# Designing a minibinder against a DjlA domain-containing protein

The target was a co-chaperone DjlA N-terminal domain-containing protein from Candidatus Marinimicrobia.

Target sequence, possibly a single domain: MLIKYERAEDAFLAVAWAIVVADRVGSALERNFMHADVKSIALFNDYTEEEYSNMVGAMYMKANQTFLDESGVLIDERVLEMIAAVNDCLNSEDCLEVYRMAVGIACVDELCKEEIELLALLQSGLNIGETDAIEAHKEFKYMI

Starting binder sequence: DEYLRRAFIRQFELIKELTNSFGNGDKEKTKELLEEGTKLYNDMKSYMERTGNKDKVKKRALERFRKLLKYYGENN

The predicted pose of the binder on its target:
Amino acid sequence: MLIKYERAEDAFLAVAWAIVVADRVGSALERNFMHADVKSIALFNDYTEEEYSNMVGAMYMKANQTFLDESGVLIDERVLEMIAAVNDCLNSEDCLEVYRMAVGIACVDELCKEEIELLALLQSGLNIGETDAIEAHKEFKYMI
Amino acid sequence: DEYLRRAFIRQFELIKELTNSFGNGDKEKTKELLEEGTKLYNDMKSYMERTGNKDKVKKRALERFRKLLKYYGENN
């Protein structure tokens, strides 16, 4: 595997990016919410706006070249490699946290097929149990 | 609990409206939504305390709402 994340921040940003780009139509709501939700996570508390922006820009440039085909669609094999790299980088608590983040970004707008499929791949690859997955979704749907 | 169900529905709507108004640069609309969101948050938190509601998922949802309100307030 050629993909490795050195910091938890990089793994979180990769997952956030993947959710935002999974919908080829592109949602301004999801892009804008991604920044609000990611920057609210304790992991990103100590970064200035400039430092955060530089981290996002660097990640976007590499991710676009690595994980998207010429039509801007996520390449299935590369997505699986990304998820494996995230799992290798994060402990189990952070895997649950990054999954919760992914669910929130995906659910802020209507879930599309591609996002549903990506969340399923994340759940499997990050070893997220059914109860934890249900609770992550309820946190946003609020129909409990 | 009908109050909480309706309140969480409005909370979700506010998150979307805030995200849209902030993204569009509409500072006055964002401010109005932040004021409504802050009031809603305080009401829901007080209600859960008064009624002894200890539900972990509801508490996480409220805490996330608080953090989002803080983010939009600081950056508007």

All structures and changes in binding described here came from computer prediction, and none was measured.

## The binder's helices 1 and 3

Round 1 tried F12→R, and next to the baseline, at this point the starting binder, the variant was predicted to bind worse. On helix 1, F12 had rested against target V108. The arginine reached instead toward target Y142, M143 and I144 and hydrogen-bonded to the backbone of K141, while binder K56 and K58 gained contacts. These gains apparently did not make up for losing an aromatic ring on a hydrophobic surface, and F12 stayed.

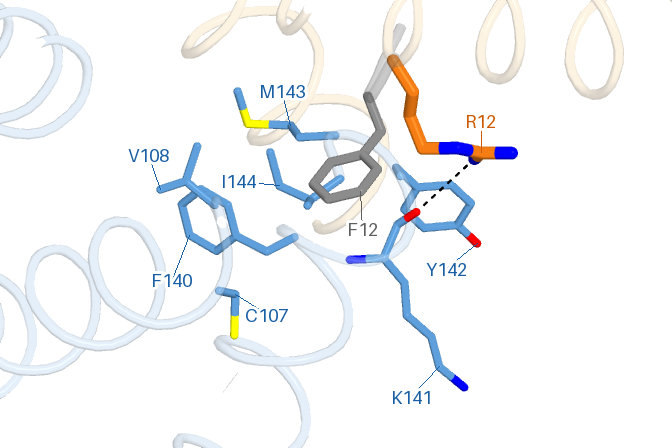
F12→R, with the old side chain in gray, the new one in orange and target residues, including V108 and K141 to I144, in blue. Here and below, any dashes link polar atoms that lie close in one sampled model; some don't hold up in repeat predictions, and the text doesn't count them.

Round 2 made V57→P on helix 3, a change predicted to reduce affinity. The valine had touched target E135, K138 and E139, whereas proline no longer reached E139. Proline also lacks the backbone NH that a helix uses for hydrogen bonding, so it may have disturbed the local structure. The change was dropped.

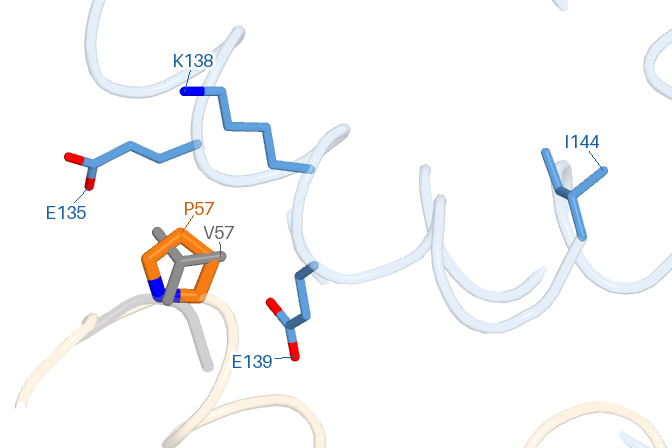
V57→P beside target E135, K138 and E139.

In round 3, predicted binding with N20→L/Y72→F held about level. Leucine made fuller contact with target L29, which asparagine had only grazed, and phenylalanine met target A36 as tyrosine had. The tyrosine hydroxyl may have mattered little, though opposing effects of the paired changes could have cancelled. Neither was kept.

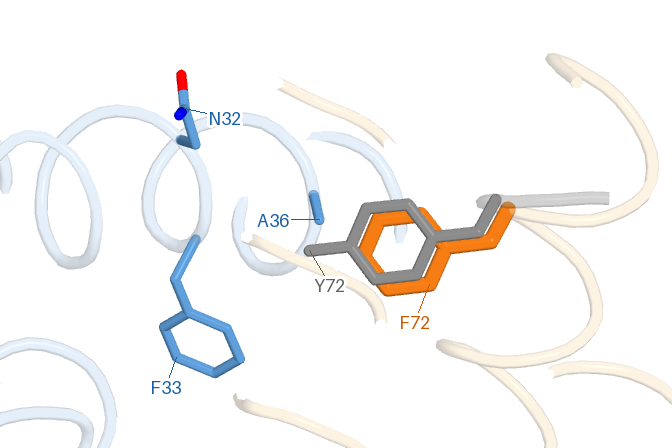
Y72→F beside target N32, F33 and A36.

## The middle of helix 3

Against the baseline, R64→Q in round 4 was predicted to make a far poorer binder. The arginine had formed salt bridges with target D37 and E139 and lain against F140. With glutamine, the binder could not be placed reliably on the target. A shorter, neutral side chain probably could not link those acidic residues, and R64 stayed.

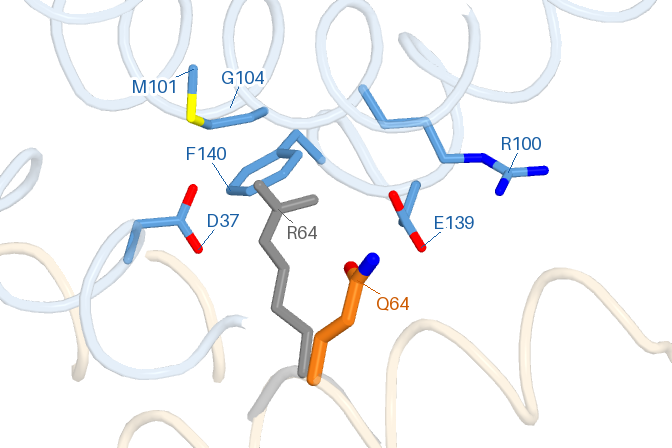
R64→Q, laid onto the baseline's pose, with target D37, E139 and F140.

For R64→H in round 5, the computed verdict on binding was strongly unfavorable, and the change was discarded. Again no dependable complex emerged. Histidine is shorter than arginine and mostly uncharged at neutral pH, so it likely lacked both the reach and the charge to engage target D37 and E139.

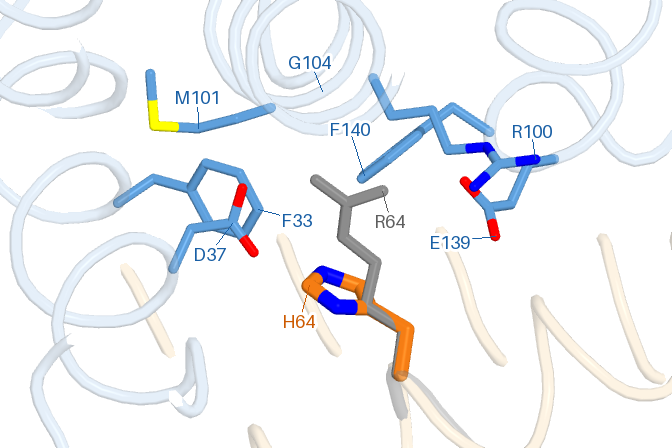
R64→H, laid onto the baseline's pose, with target F33, D37, E139 and F140.

## Near target L29 and E49

Under K16→V/N75→R in round 6, predicted affinity went up. On helix 1, valine settled against target L29, a hydrophobic partner that lysine had only brushed. At the end of helix 3, arginine turned a faint contact with target E49 into a salt bridge, although it also came near the positive charge of target K39. Binder K56 paired with target E135, and binder Y71 reached target H35. Neither change could be credited alone, and both entered the baseline.

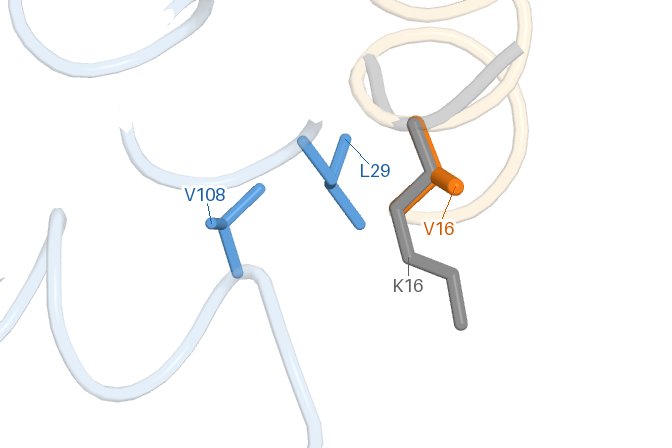
K16→V beside target L29 and V108.

Round 7 tried T19→Y, and next to the new baseline the variant was predicted to bind far worse. The threonine had nestled among target L29, N32 and F33, while the tyrosine variant had no trustworthy bound arrangement. The space was probably too tight for a large ring, and T19 stayed.

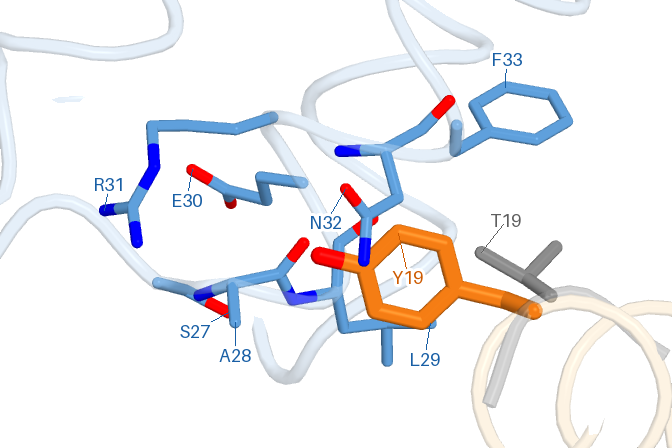
T19→Y, laid onto the baseline's pose, with target L29, N32 and F33.

## Along helix 3

Round 8 made V57→A, which the prediction classed as strongly affinity-reducing. Alanine scarcely reached target E135, K138 and E139, and binder K56 lost its salt bridge to target E135. Even charged residues have nonpolar stems, and valine's branched side chain seems to have filled a space against them that a methyl group could not. The baseline kept V57.

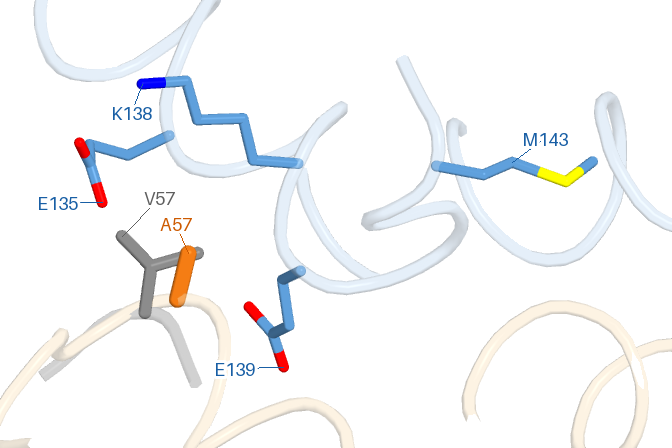
V57→A beside target E135, K138 and E139.

In round 9, modelled binding with K56→D stayed about the same. Reversing the charge removed the salt bridge to target E135 and left the aspartate without a steady partner. Meanwhile binder F8 and K58 gained contacts with target Y142, and binder I9 with target M143. Either the bridge was worth little or these gains offset its loss. The change was not adopted.

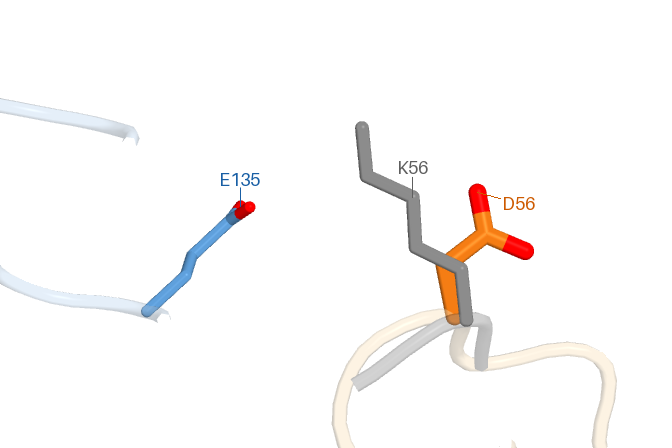
K56→D beside target E135.

Against the baseline, L68→Q in round 10 was predicted to leave a much poorer binder. Leucine had sat against target F33 and A36, but glutamine only skimmed F33, D37 and S40, and binder F12 lost contact with target F140. A polar amide was probably a poor match for this hydrophobic patch, and L68 stayed.

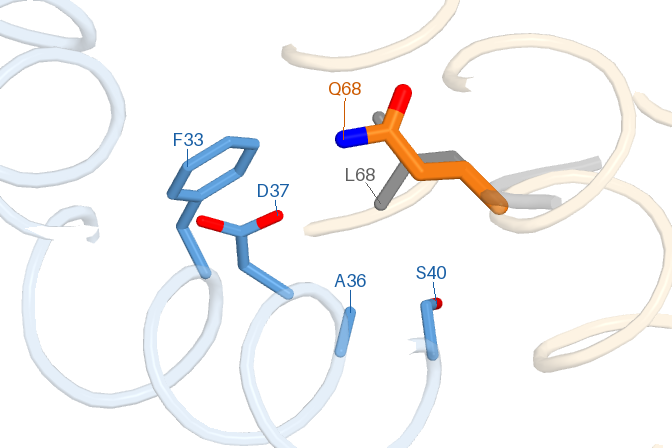
L68→Q beside target F33, A36, D37 and S40.

For V57→Y/R64→V in round 11, the predicted effect on binding was strongly unfavorable, and both changes were dropped. No reliable complex remained to inspect. Valine at binder position 64 could not replace arginine's salt bridges or its hydrogen bond to the backbone of target R100. Given rounds 4 and 5, that loss may have been enough, so the effect of tyrosine at position 57 remained unknown.

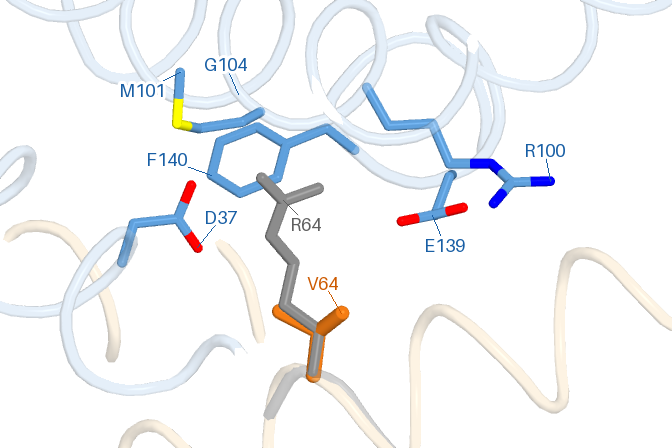
R64→V, laid onto the baseline's pose, with target D37, R100, E139 and F140.

Under K67→R in round 12, computed affinity rose. Lysine had simply leaned on target S40. Arginine kept that contact and added a hydrogen bond to S40 and a salt bridge with target D37. Since the charge was unchanged, the gain likely came from the reach and hydrogen-bonding geometry of the guanidinium group. Binder K56 lost its bridge to target E135, and binder Y71 its contact with target H35, yet R67 joined the baseline.

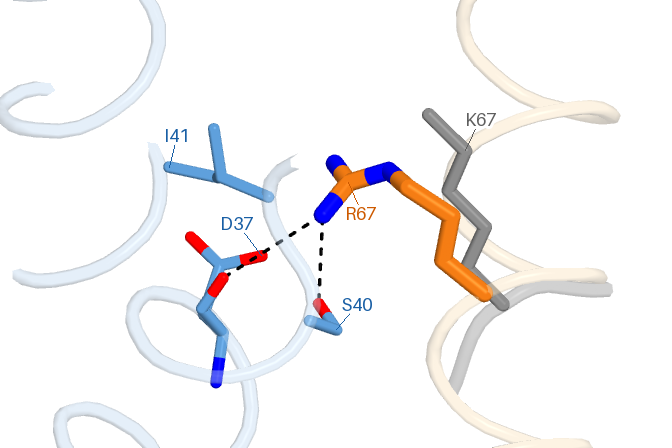
K67→R beside target D37, S40 and I41.

## Along helix 1

Round 13 tried I9→K, and the variant was predicted to bind about as well as the baseline. Both isoleucine and lysine made only glancing contact with target M143, which suggested a peripheral position with little stake in binding. I9 was retained.

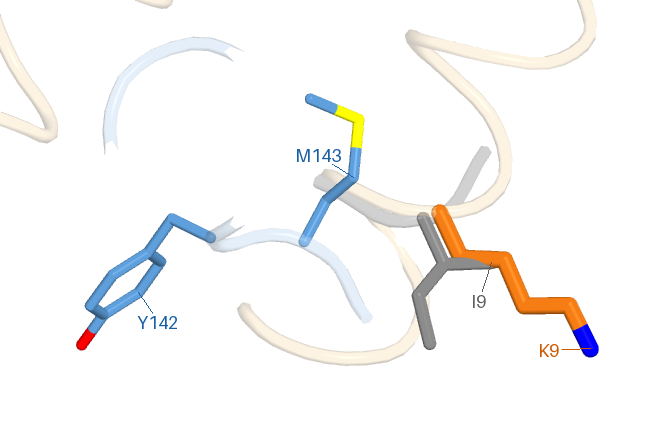
I9→K beside target Y142 and M143.

Round 14 made T19→L, a change predicted to cut affinity sharply, and it was discarded. Threonine had fitted against target L29, N32 and F33, but leucine gave no credible docked structure. Like tyrosine, leucine is larger than threonine and lacks its branch next to the backbone. Size and shape therefore seemed to matter more here than added hydrophobicity.

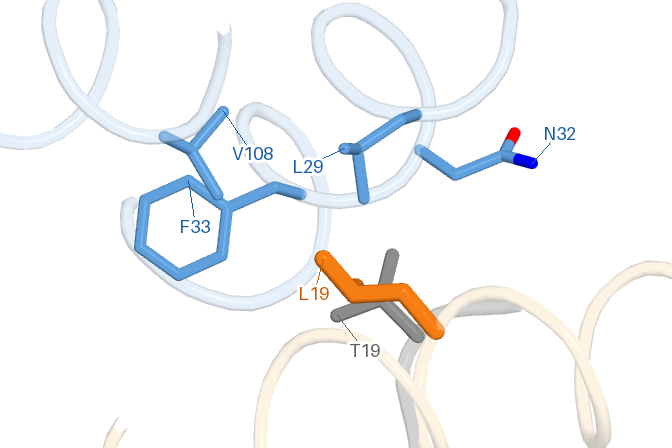
T19→L, laid onto the baseline's pose, with target L29, N32 and F33.

## Around target R100 and E139

Against the baseline, R60→W in round 15 was predicted to make a better binder. On helix 3, the arginine had formed salt bridges with target E135 and E139, but also sat close to the like charge of target R100. Tryptophan lay against those same residues and extended to target L96. Binder K56 regained its bridge to target E135, and binder R67 reached target I41. Broader nonpolar contact and relief from repulsion plausibly outweighed the lost salt bridges, and W60 was carried forward.

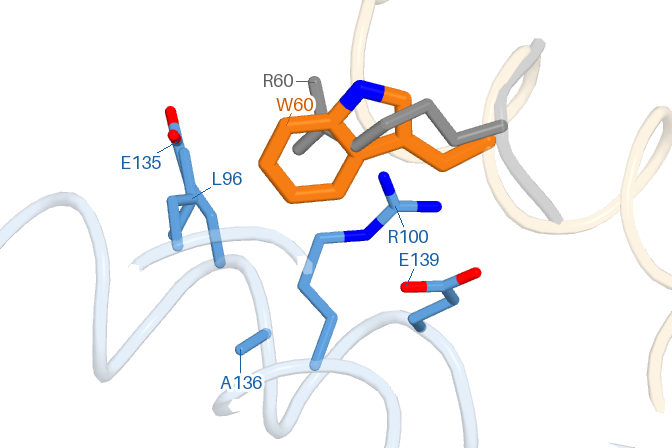
R60→W beside target L96, R100, E135 and E139.

In round 16, predicted binding with R64→M worsened greatly, and the binder's placement became uncertain. Methionine is long and flexible, but offers no charge for target D37 and E139 and no side-chain hydrogen-bond donor for the backbone of target R100. Length alone appeared insufficient, and R64 stayed.

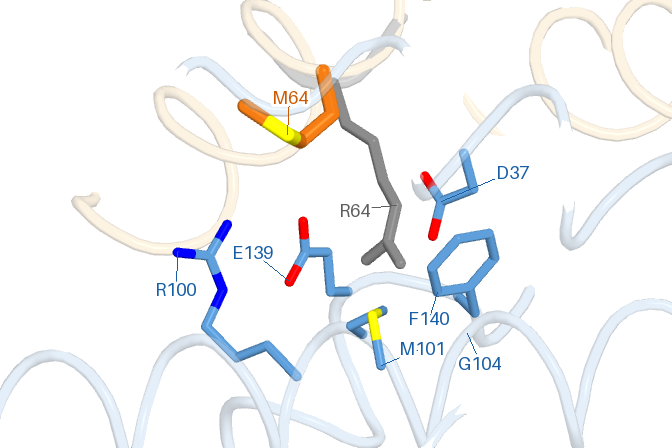
R64→M, laid onto the baseline's pose, with target D37, R100, E139 and F140.

Under W60→E in round 17, expected affinity fell steeply, with no convincing bound structure. Glutamate might have paired with target R100, but it removed the broad ring and would have put a negative charge beside target E135 and E139. Both arginine and tryptophan had avoided that acidic clash, which may explain why they fared better. W60 was retained.

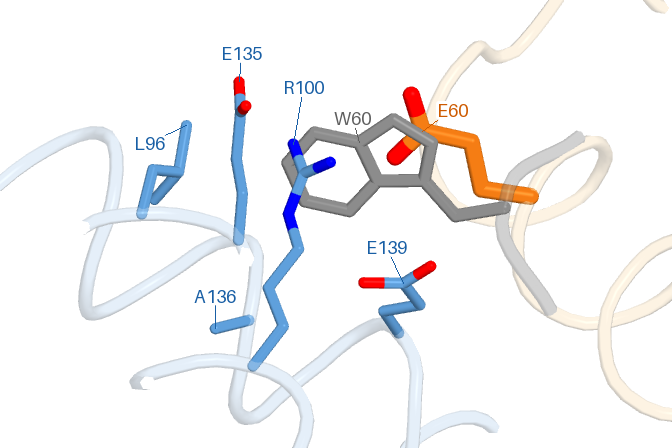
W60→E, laid onto the baseline's pose, with target L96, R100, E135 and E139.

## The whole interface

The best design was the one from round 15. It carried K16→V/R60→W/K67→R/N75→R and was predicted to bind far better than the starting binder, with a confidently modelled interface.

Final binder sequence: DEYLRRAFIRQFELIVELTNSFGNGDKEKTKELLEEGTKLYNDMKSYMERTGNKDKVKKWALERFRRLLKYYGERN

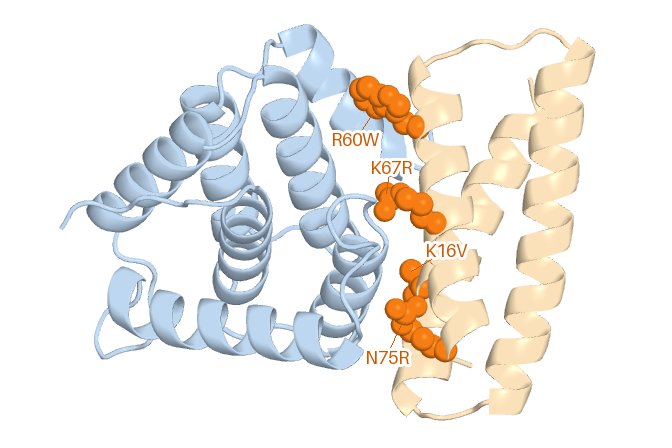
The final complex, with the target in pale blue, the binder in pale orange and side chains that differ from the start as orange spheres.

The predictions favored a binder anchored through helix 3. At its center was R64, linking target D37 and E139, and no replacement tried there was tolerated. Around it they favored nonpolar side chains on the binder: valine at 57 against target E135, K138 and E139, tryptophan at 60 against target L96 and R100, and leucine at 68 against target F33 and A36. Arginine was preferred to lysine at binder position 67, where the final model kept the hydrogen bond to target S40 but not the salt bridge to D37.

On helix 1, the predictions favored phenylalanine over arginine at 12 and a compact threonine at 19. Binder V16 and R75, facing target L29 and E49 respectively, helped as a pair, while the changes tried at binder positions 9, 20, 56 and 72 made little predicted difference. The modelled binder fared poorly with extra bulk at 19, alanine or proline at 57, a negative charge at 60, a neutral side chain at 64 or a polar amide at 68, so these were the choices to avoid.